User: The target is methylated-DNA--protein-cysteine methyltransferase from a Spirochaetota bacterium.

Target sequence: MHSNLEFYTYLQYSLYEAIAFFNFRIYIFGSEKTIKAIMFDSYCEKKVLKSIINSAHKGLTPVIKEAIHFFKQYEQKIFIQPPQCDLSLYTSNEQKVLKELLLIQPGNTISYGELAAQCGFNGGARFVGNVMASNIFPVLFPCHRVIRSNGDIGNYSGDIKIKEFLLAWEKENENSSVKQRTIHYAEYANKK

Starting binder sequence: MSERLKELLEKYEDYAELLELFTERKNELIAELERLEAADDPDDDDERFFKEEAKESLRKRISSLEENIAFVTDVMAELVRQAQ

Folding the sequences together gives this model.
């Protein structure tokens, strides 16, 4: 299991903004040119996140503004291209898996084995699963769209309820009441 | 004890906790890497590929934790200097 602890020094002195995304609080970390990480408050190590925020600087760059726009459009079921993300912490094969995720359209899913095959990694379902667990760009790189071949949702690198919510949101008809479906998660997740 | 000294001590203890957390995690990853390195290489090309990818990923993750430890150690040393 990959841990967000491993990105501590990588995020020191970065710029960040905190926003509401549905009823979640998310932190968007970036530099002038790339997004460095997306963190849902509900599944971060609190002491680690607090230490990162104490050394970071609240601020907006063009790329952080692009990320904010992406999340706001997502809430309206408008699916746009994500901003540029810094993939330098990943191996070249891990980057290949992450980039292949961008081809999976909202409302569609793929199995771990199918994604591995698309990357040229026959028998690599476990490797793909490890990459999904280490994704520090949730929603931007849509690892939530990767599920088990039997249709089971599998794990998510934080809160599996967020994965369930995102999948249901993407499949929902545009005529459905969006606010009614998102409210139950926030009230269930308990505010801090 | 002065209010300044209490604040420095509290910060030091917070970073010491992070240091312990990063060190424990690093040791877990080192043990996992050592297990993979000690095992015989599989004959199957796909299994060999996965083993090499896991080792490469572990090496990067260990290096990241080493950077975390160095960073926190430097901050703790600075807090000691400020307390004197």
């Amino acid at each position: 299991m990959h841990s967000n602890l491993e990105f501590y020094t990588y995020l020191q002195y970065s710029l960040y903004e905190a926003i509401a995304f549905f009823n979640f609080r998310i932190y968007i970390f970036g530099s002038e040119k790339t997004i460095k990480a997306i963190m849902f408050d509900s599944y971060c190590e609190k002491k680690v996140l607090k230490s990162i925020i104490n050394s970071a600087h609240k601020g907006l760059t063009p790329v952080i503004k692009e990320a904010i726009h992406f999340f706001k459009q997502y809430e309206q079921k408008i699916f746009i291209q994500p901003p540029q993300c810094d993939l330098s912490l990943y191996t070249s094969n891990e980057q290949k898996v992450l980039k292949e995720l961008l081809l999976i359209q909202p409302g569609n899913t793929i199995s771990y084995g199918e994604l591995a095959a698309q990357c040229g990694f026959n028998g690599g379902a476990r490797f793909v699963g490890n990459v999904m667990a280490s994704n520090i760009f949730p929603v931007l790189f849509p690892c939530h769209r990767v599920i088990r071949s039997n249709g089971d949702i599998g794990n998510y690198s934080g809160d599996i309820k967020i994965k369930e919510f995102l999948l249901a949101w993407e499949k929902e008809n545009e005529n459905s009441s969006v606010k009614q479906r998102t409210i139950h998660y926030a009230e269930y997740a308990n505010k801090k | 004890m002065s209010e300044r000294l209490k604040e420095l001590l509290e910060k030091y203890e917070d970073y010491a906790e992070l240091l312990e957390l990063f060190t424990e995690r690093k040791n877990e990853l080192i043990a996992e890497l050592e297990r993979l390195e000690a095992a015989d290489d599989p004959d199957d090309d796909d299994e060999r590929f996965f083993k090499e990818e896991a080792k490469e990923s572990l090496r990067k993750r260990i290096s990241s934790l080493e950077e975390n430890i160095a960073f926190v150690t430097d901050v703790m040393a600075e807090l000691v200097r400020q307390a004197q």

Advisor: All structures and binding effects discussed here are computed, and none are measured.

User: The binder's E53, in helix 2, hydrogen-bonds to target N93 and rests against F127. How would you rate E53F as a change to binding?

Advisor: Very harmful, by prediction. No reliable bound arrangement emerges. Phenylalanine is bulky and cannot make that hydrogen bond, which may explain the loss.

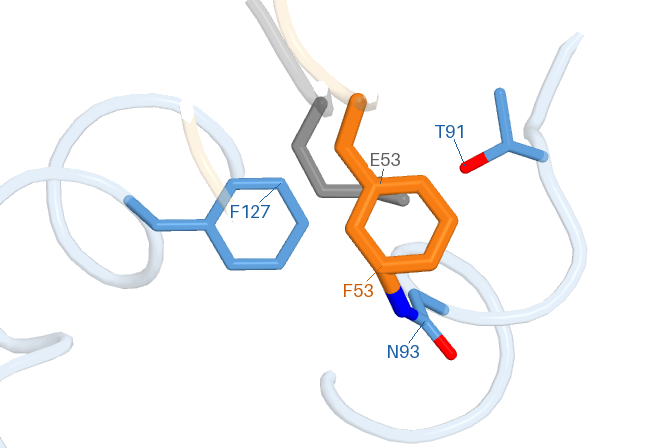
E53F near target T91, N93 and F127, with the old side chain gray, the new one orange and target residues blue. These views use one predicted model apiece and draw its polar contacts as dashes; the description keeps to bonds found in a majority of the models.

User: Binder V80, in helix 2, has no lasting contact with the target. How does V80I fare against the starting design?

Advisor: About equally, in the prediction. Isoleucine also stays clear of the target, though binder N68 loses a backbone hydrogen bond to target T9.

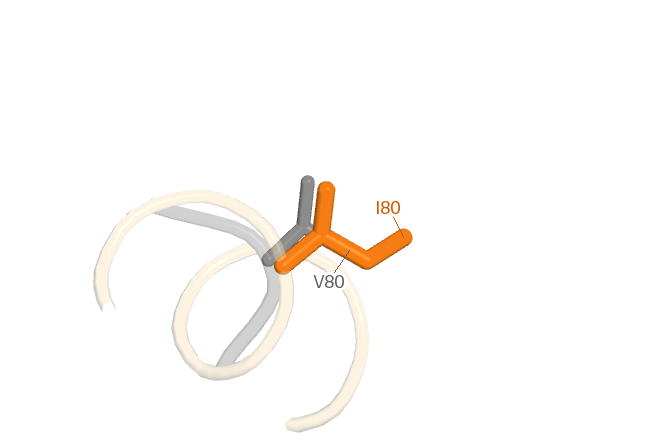
V80I, with no target residue close enough to draw.

User: Binder F71, in helix 2, lies against target Y8, Q12 and Y13. Does F71H enhance binding?

Advisor: No, predicted binding is essentially unaltered. Histidine leaves the tyrosines but hydrogen-bonds to Q12, perhaps offsetting the lost aromatic packing.

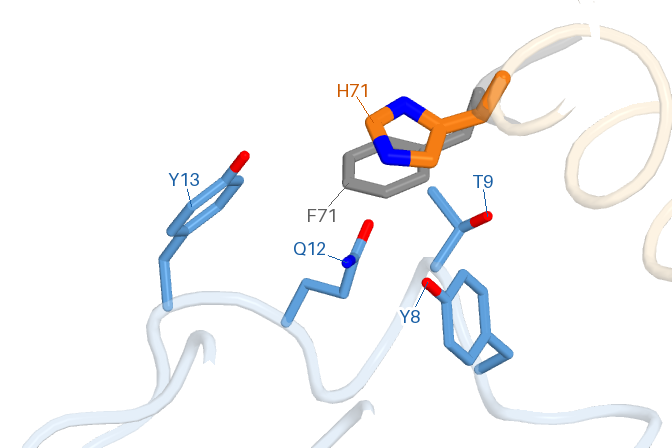
F71H beside target Y8, T9, Q12 and Y13.

User: Rate S64A, in binder helix 2, where the serine only grazes target E6.

Advisor: Beneficial, the predictions suggest, and this becomes the best design so far. Alanine also just brushes E6, so the contacts don't explain the gain. Its preference for helices might steady this part of the binder.

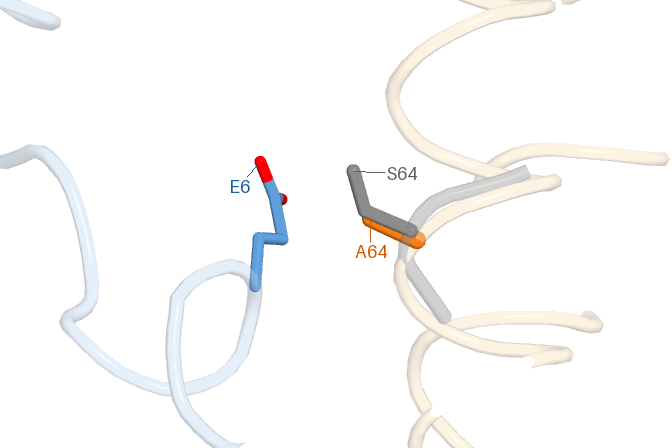
S64A next to target E6.

User: Binder E53 meets target N93 and F127, while F71 meets Y8, Q12 and Y13. How does E53D+F71Y compare with the best design so far?

Advisor: It is predicted to fare far worse. D53 hydrogen-bonds to target T91 and N93 but sits near the similarly charged E94. Y71 hydrogen-bonds to Y13, and binder V72 loses touch with Y8. This variant alone cannot show which substitution is responsible.

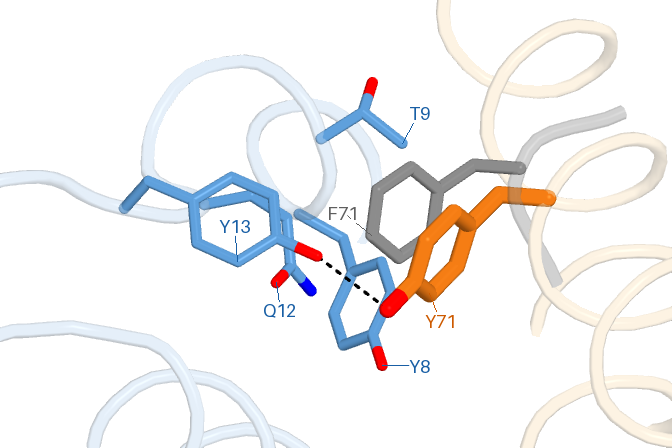
F71Y among target Y8, T9, Q12 and Y13.

User: Is binding enhanced by E53D alone, shortening the side chain that meets target N93 and F127?

Advisor: No, predicted binding is greatly diminished, so this substitution could account for the previous drop. Aspartate again bonds to T91 and N93, close to E94. In this design, the shorter side chain may place its negative charge awkwardly.

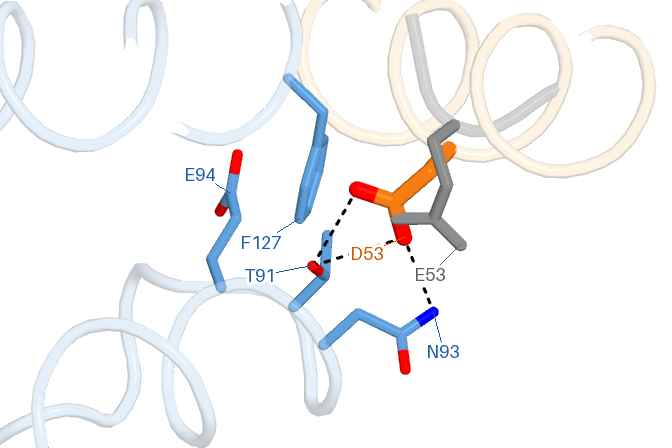
E53D with target T91, N93, E94 and F127.

User: How would you rate S63A, at a position in binder helix 2 with no steady hold on the target?

Advisor: Neutral, most likely. Alanine makes no lasting contact either, and replacing a helical serine evidently doesn't guarantee a predicted gain.

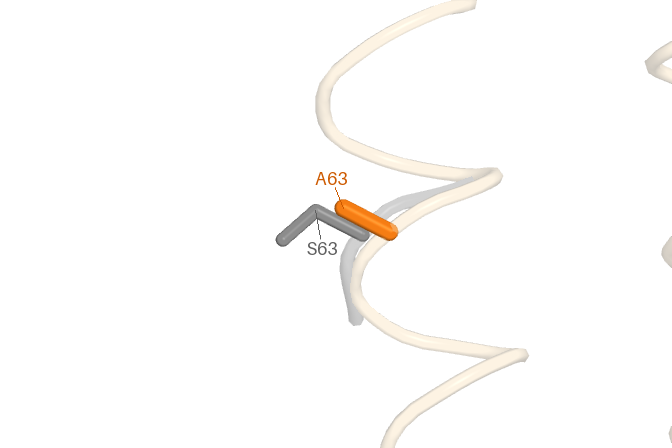
S63A, with no target residue near enough to show.

User: Binder F49, in helix 2, lightly touches target N93. How does F49Y fare?

Advisor: It is expected to fare about equally. Tyrosine hydrogen-bonds to N93, but that bond may merely replace one with water.

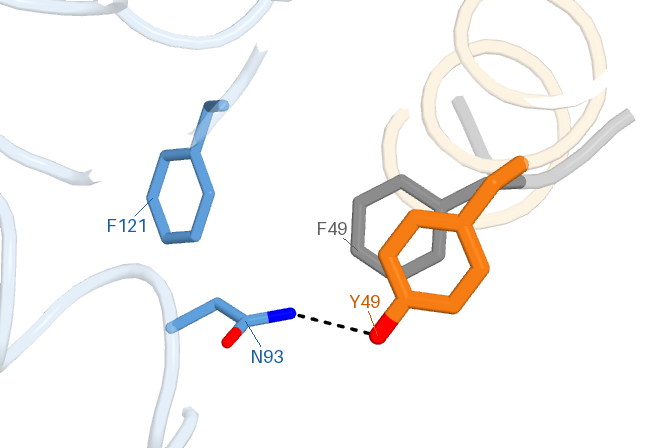
F49Y near target N93 and F121.

User: Binder N68, in helix 2, rests on target Y8 and hydrogen-bonds to T9 and the backbone of L5. Does N68Q enhance binding?

Advisor: Yes, predicted binding is enhanced, and N68Q joins S64A in the best design so far. Glutamine packs against T9 and bonds to its backbone, and the binder shifts. Its L18 moves from target Y8, K47 and V48 to S51, while its E53 and K60 gain hydrogen bonds to target T91 and the S88 backbone, respectively. The longer amide may allow a better overall fit.

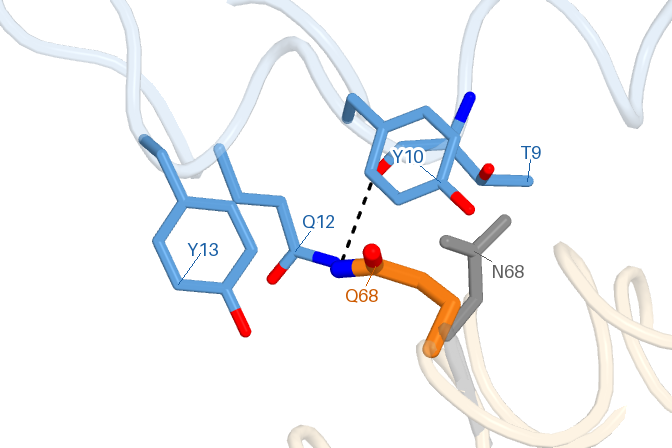
N68Q near target T9, Y10, Q12 and Y13, with the old binder laid onto the new pose.

User: Binder L29, in helix 1, leans on target E6, and E56, in helix 2, on target T91. Rate L29I+E56Q.

Advisor: Very harmful, according to the prediction. I29 scarcely reaches E6, and Q56 has no stable contact. The binder shifts again, losing the hydrogen bonds just gained by E53 and K60. The original residues may help hold that position, but their effects cannot be separated.

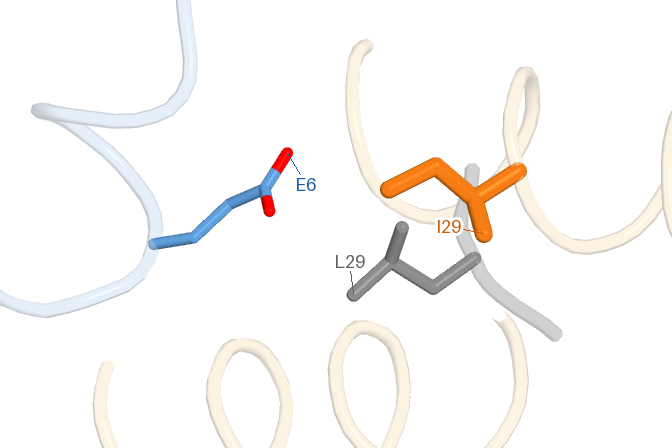
L29I beside target E6.

User: Binder F50, in helix 2, covers target F121, G123, G124 and F127, and F71 now touches Q12. How does F50Y+F71Y compare with the best design so far?

Advisor: About equally, as modelled. Y50 keeps that packing and adds a hydrogen bond to the backbone of target N122, while Y71 touches L11 and Q12. Retaining the rings probably preserves what matters.

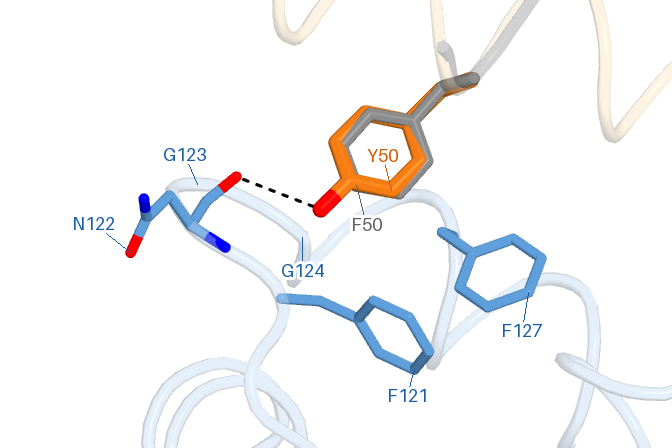
F50Y with target F121, N122, G123, G124 and F127.

User: Is binding enhanced by F50L, replacing the ring that spans target F121, G123, G124 and F127?

Advisor: No, it is predicted to be diminished. Leucine keeps only F127. Glycines leave the backbone exposed, and a broad, flat ring probably covers it better than a branched side chain.

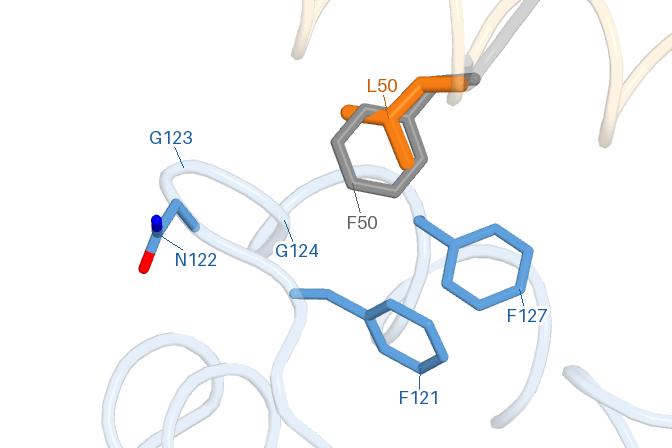
F50L against target F121, N122, G123, G124 and F127.

User: Binder K60, in helix 2, lies along target L89, Y90 and T91 and hydrogen-bonds to the S88 backbone. How would you rate K60S?

Advisor: Strongly harmful, the prediction says. Serine bonds to the L89 backbone but loses the packing. It is probably too short to follow this loop as lysine does.

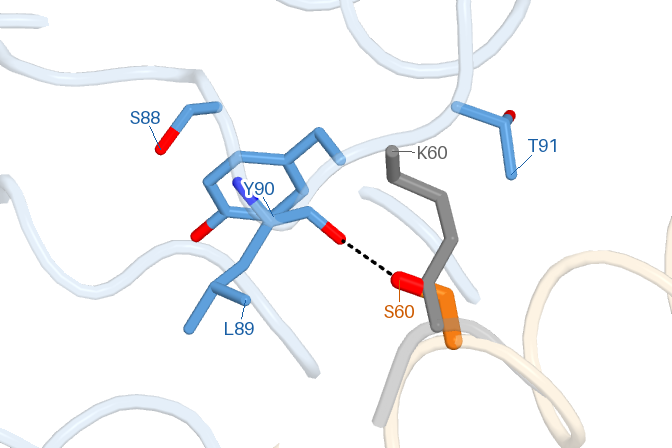
K60S beside target S88, L89, Y90 and T91.

User: Binder E17, in helix 1, forms a salt bridge with target K47. E53 now bonds to target T91 and N93 and touches F127, with E94 nearby. How does E17I+E53D fare?

Advisor: It is predicted to fare better, and both substitutions enter the best design so far. I17 gives up the salt bridge and packs against K47 and S51, while D53 keeps the glutamate's contacts. Binder D14 also gains target S51, and F49 gains N93.

Added nonpolar packing may help, or the shift that came with N68Q may accommodate the aspartate that was so costly earlier. Neither substitution is tried alone in this background, so neither can take the credit.

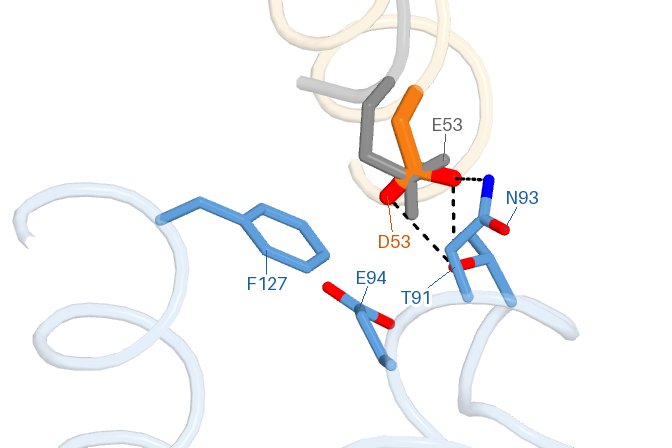
E53D among target T91, N93, E94 and F127.

User: Binder E10, in helix 1, makes no consistent target contact. Does E10Q enhance binding?

Advisor: No, computed binding is essentially unaltered. Glutamine also stays off the target, so the charge here seems unimportant.

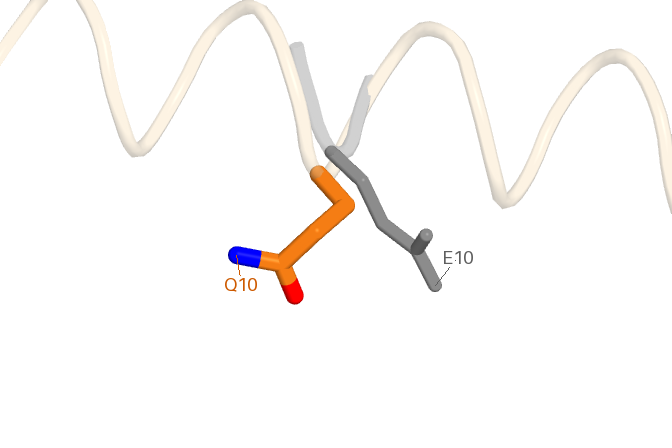
E10Q, with no target residue close enough to appear.

User: Which design is best overall?

Advisor: The one carrying E17I+E53D+S64A+N68Q. It is predicted to bind far better than the starting design, with a confidently modelled interface.

Its sequence is: MSERLKELLEKYEDYAILLELFTERKNELIAELERLEAADDPDDDDERFFKEDAKESLRKRISALEEQIAFVTDVMAELVRQAQ

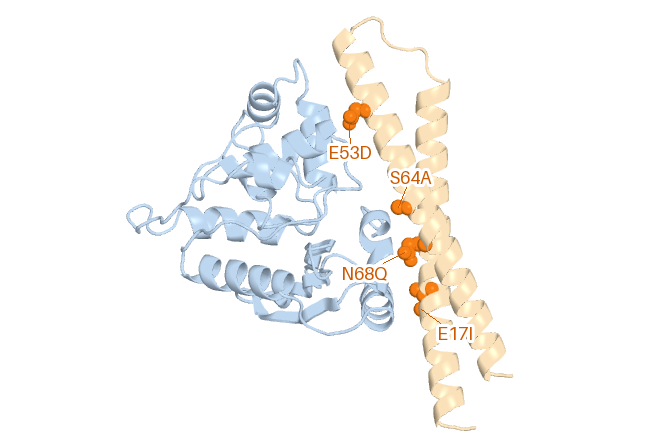
The whole final complex, with the target pale blue, the binder pale orange and side chains that differ from the start as orange spheres.

User: What does this target want from a binder?

Advisor: The predictions favor an aromatic ring at binder position 50 over target F121, G123, G124 and F127, and a long lysine at 60 along the S88–Y90 loop. At 53 they favor an acidic side chain bonding to target T91 and N93, though aspartate succeeds only alongside I17, A64 and Q68. Glutamine suits 68, against target T9, and alanine suits 64, which ends up against target Y10 and L89.

In the final model, binder I17, L18, L21 and F22 also provide nonpolar packing along the target helices. Binder R25 and R61 form salt bridges with target E6, and R61 with E94 too, though of these residues only position 17 is varied.

The predictions argue against phenylalanine at 53, leucine at 50, serine at 60 and L29I+E56Q. Position 71 tolerates different rings, while extra hydrogen bonds from tyrosines, or substitutions away from the interface, bring no clear predicted gain.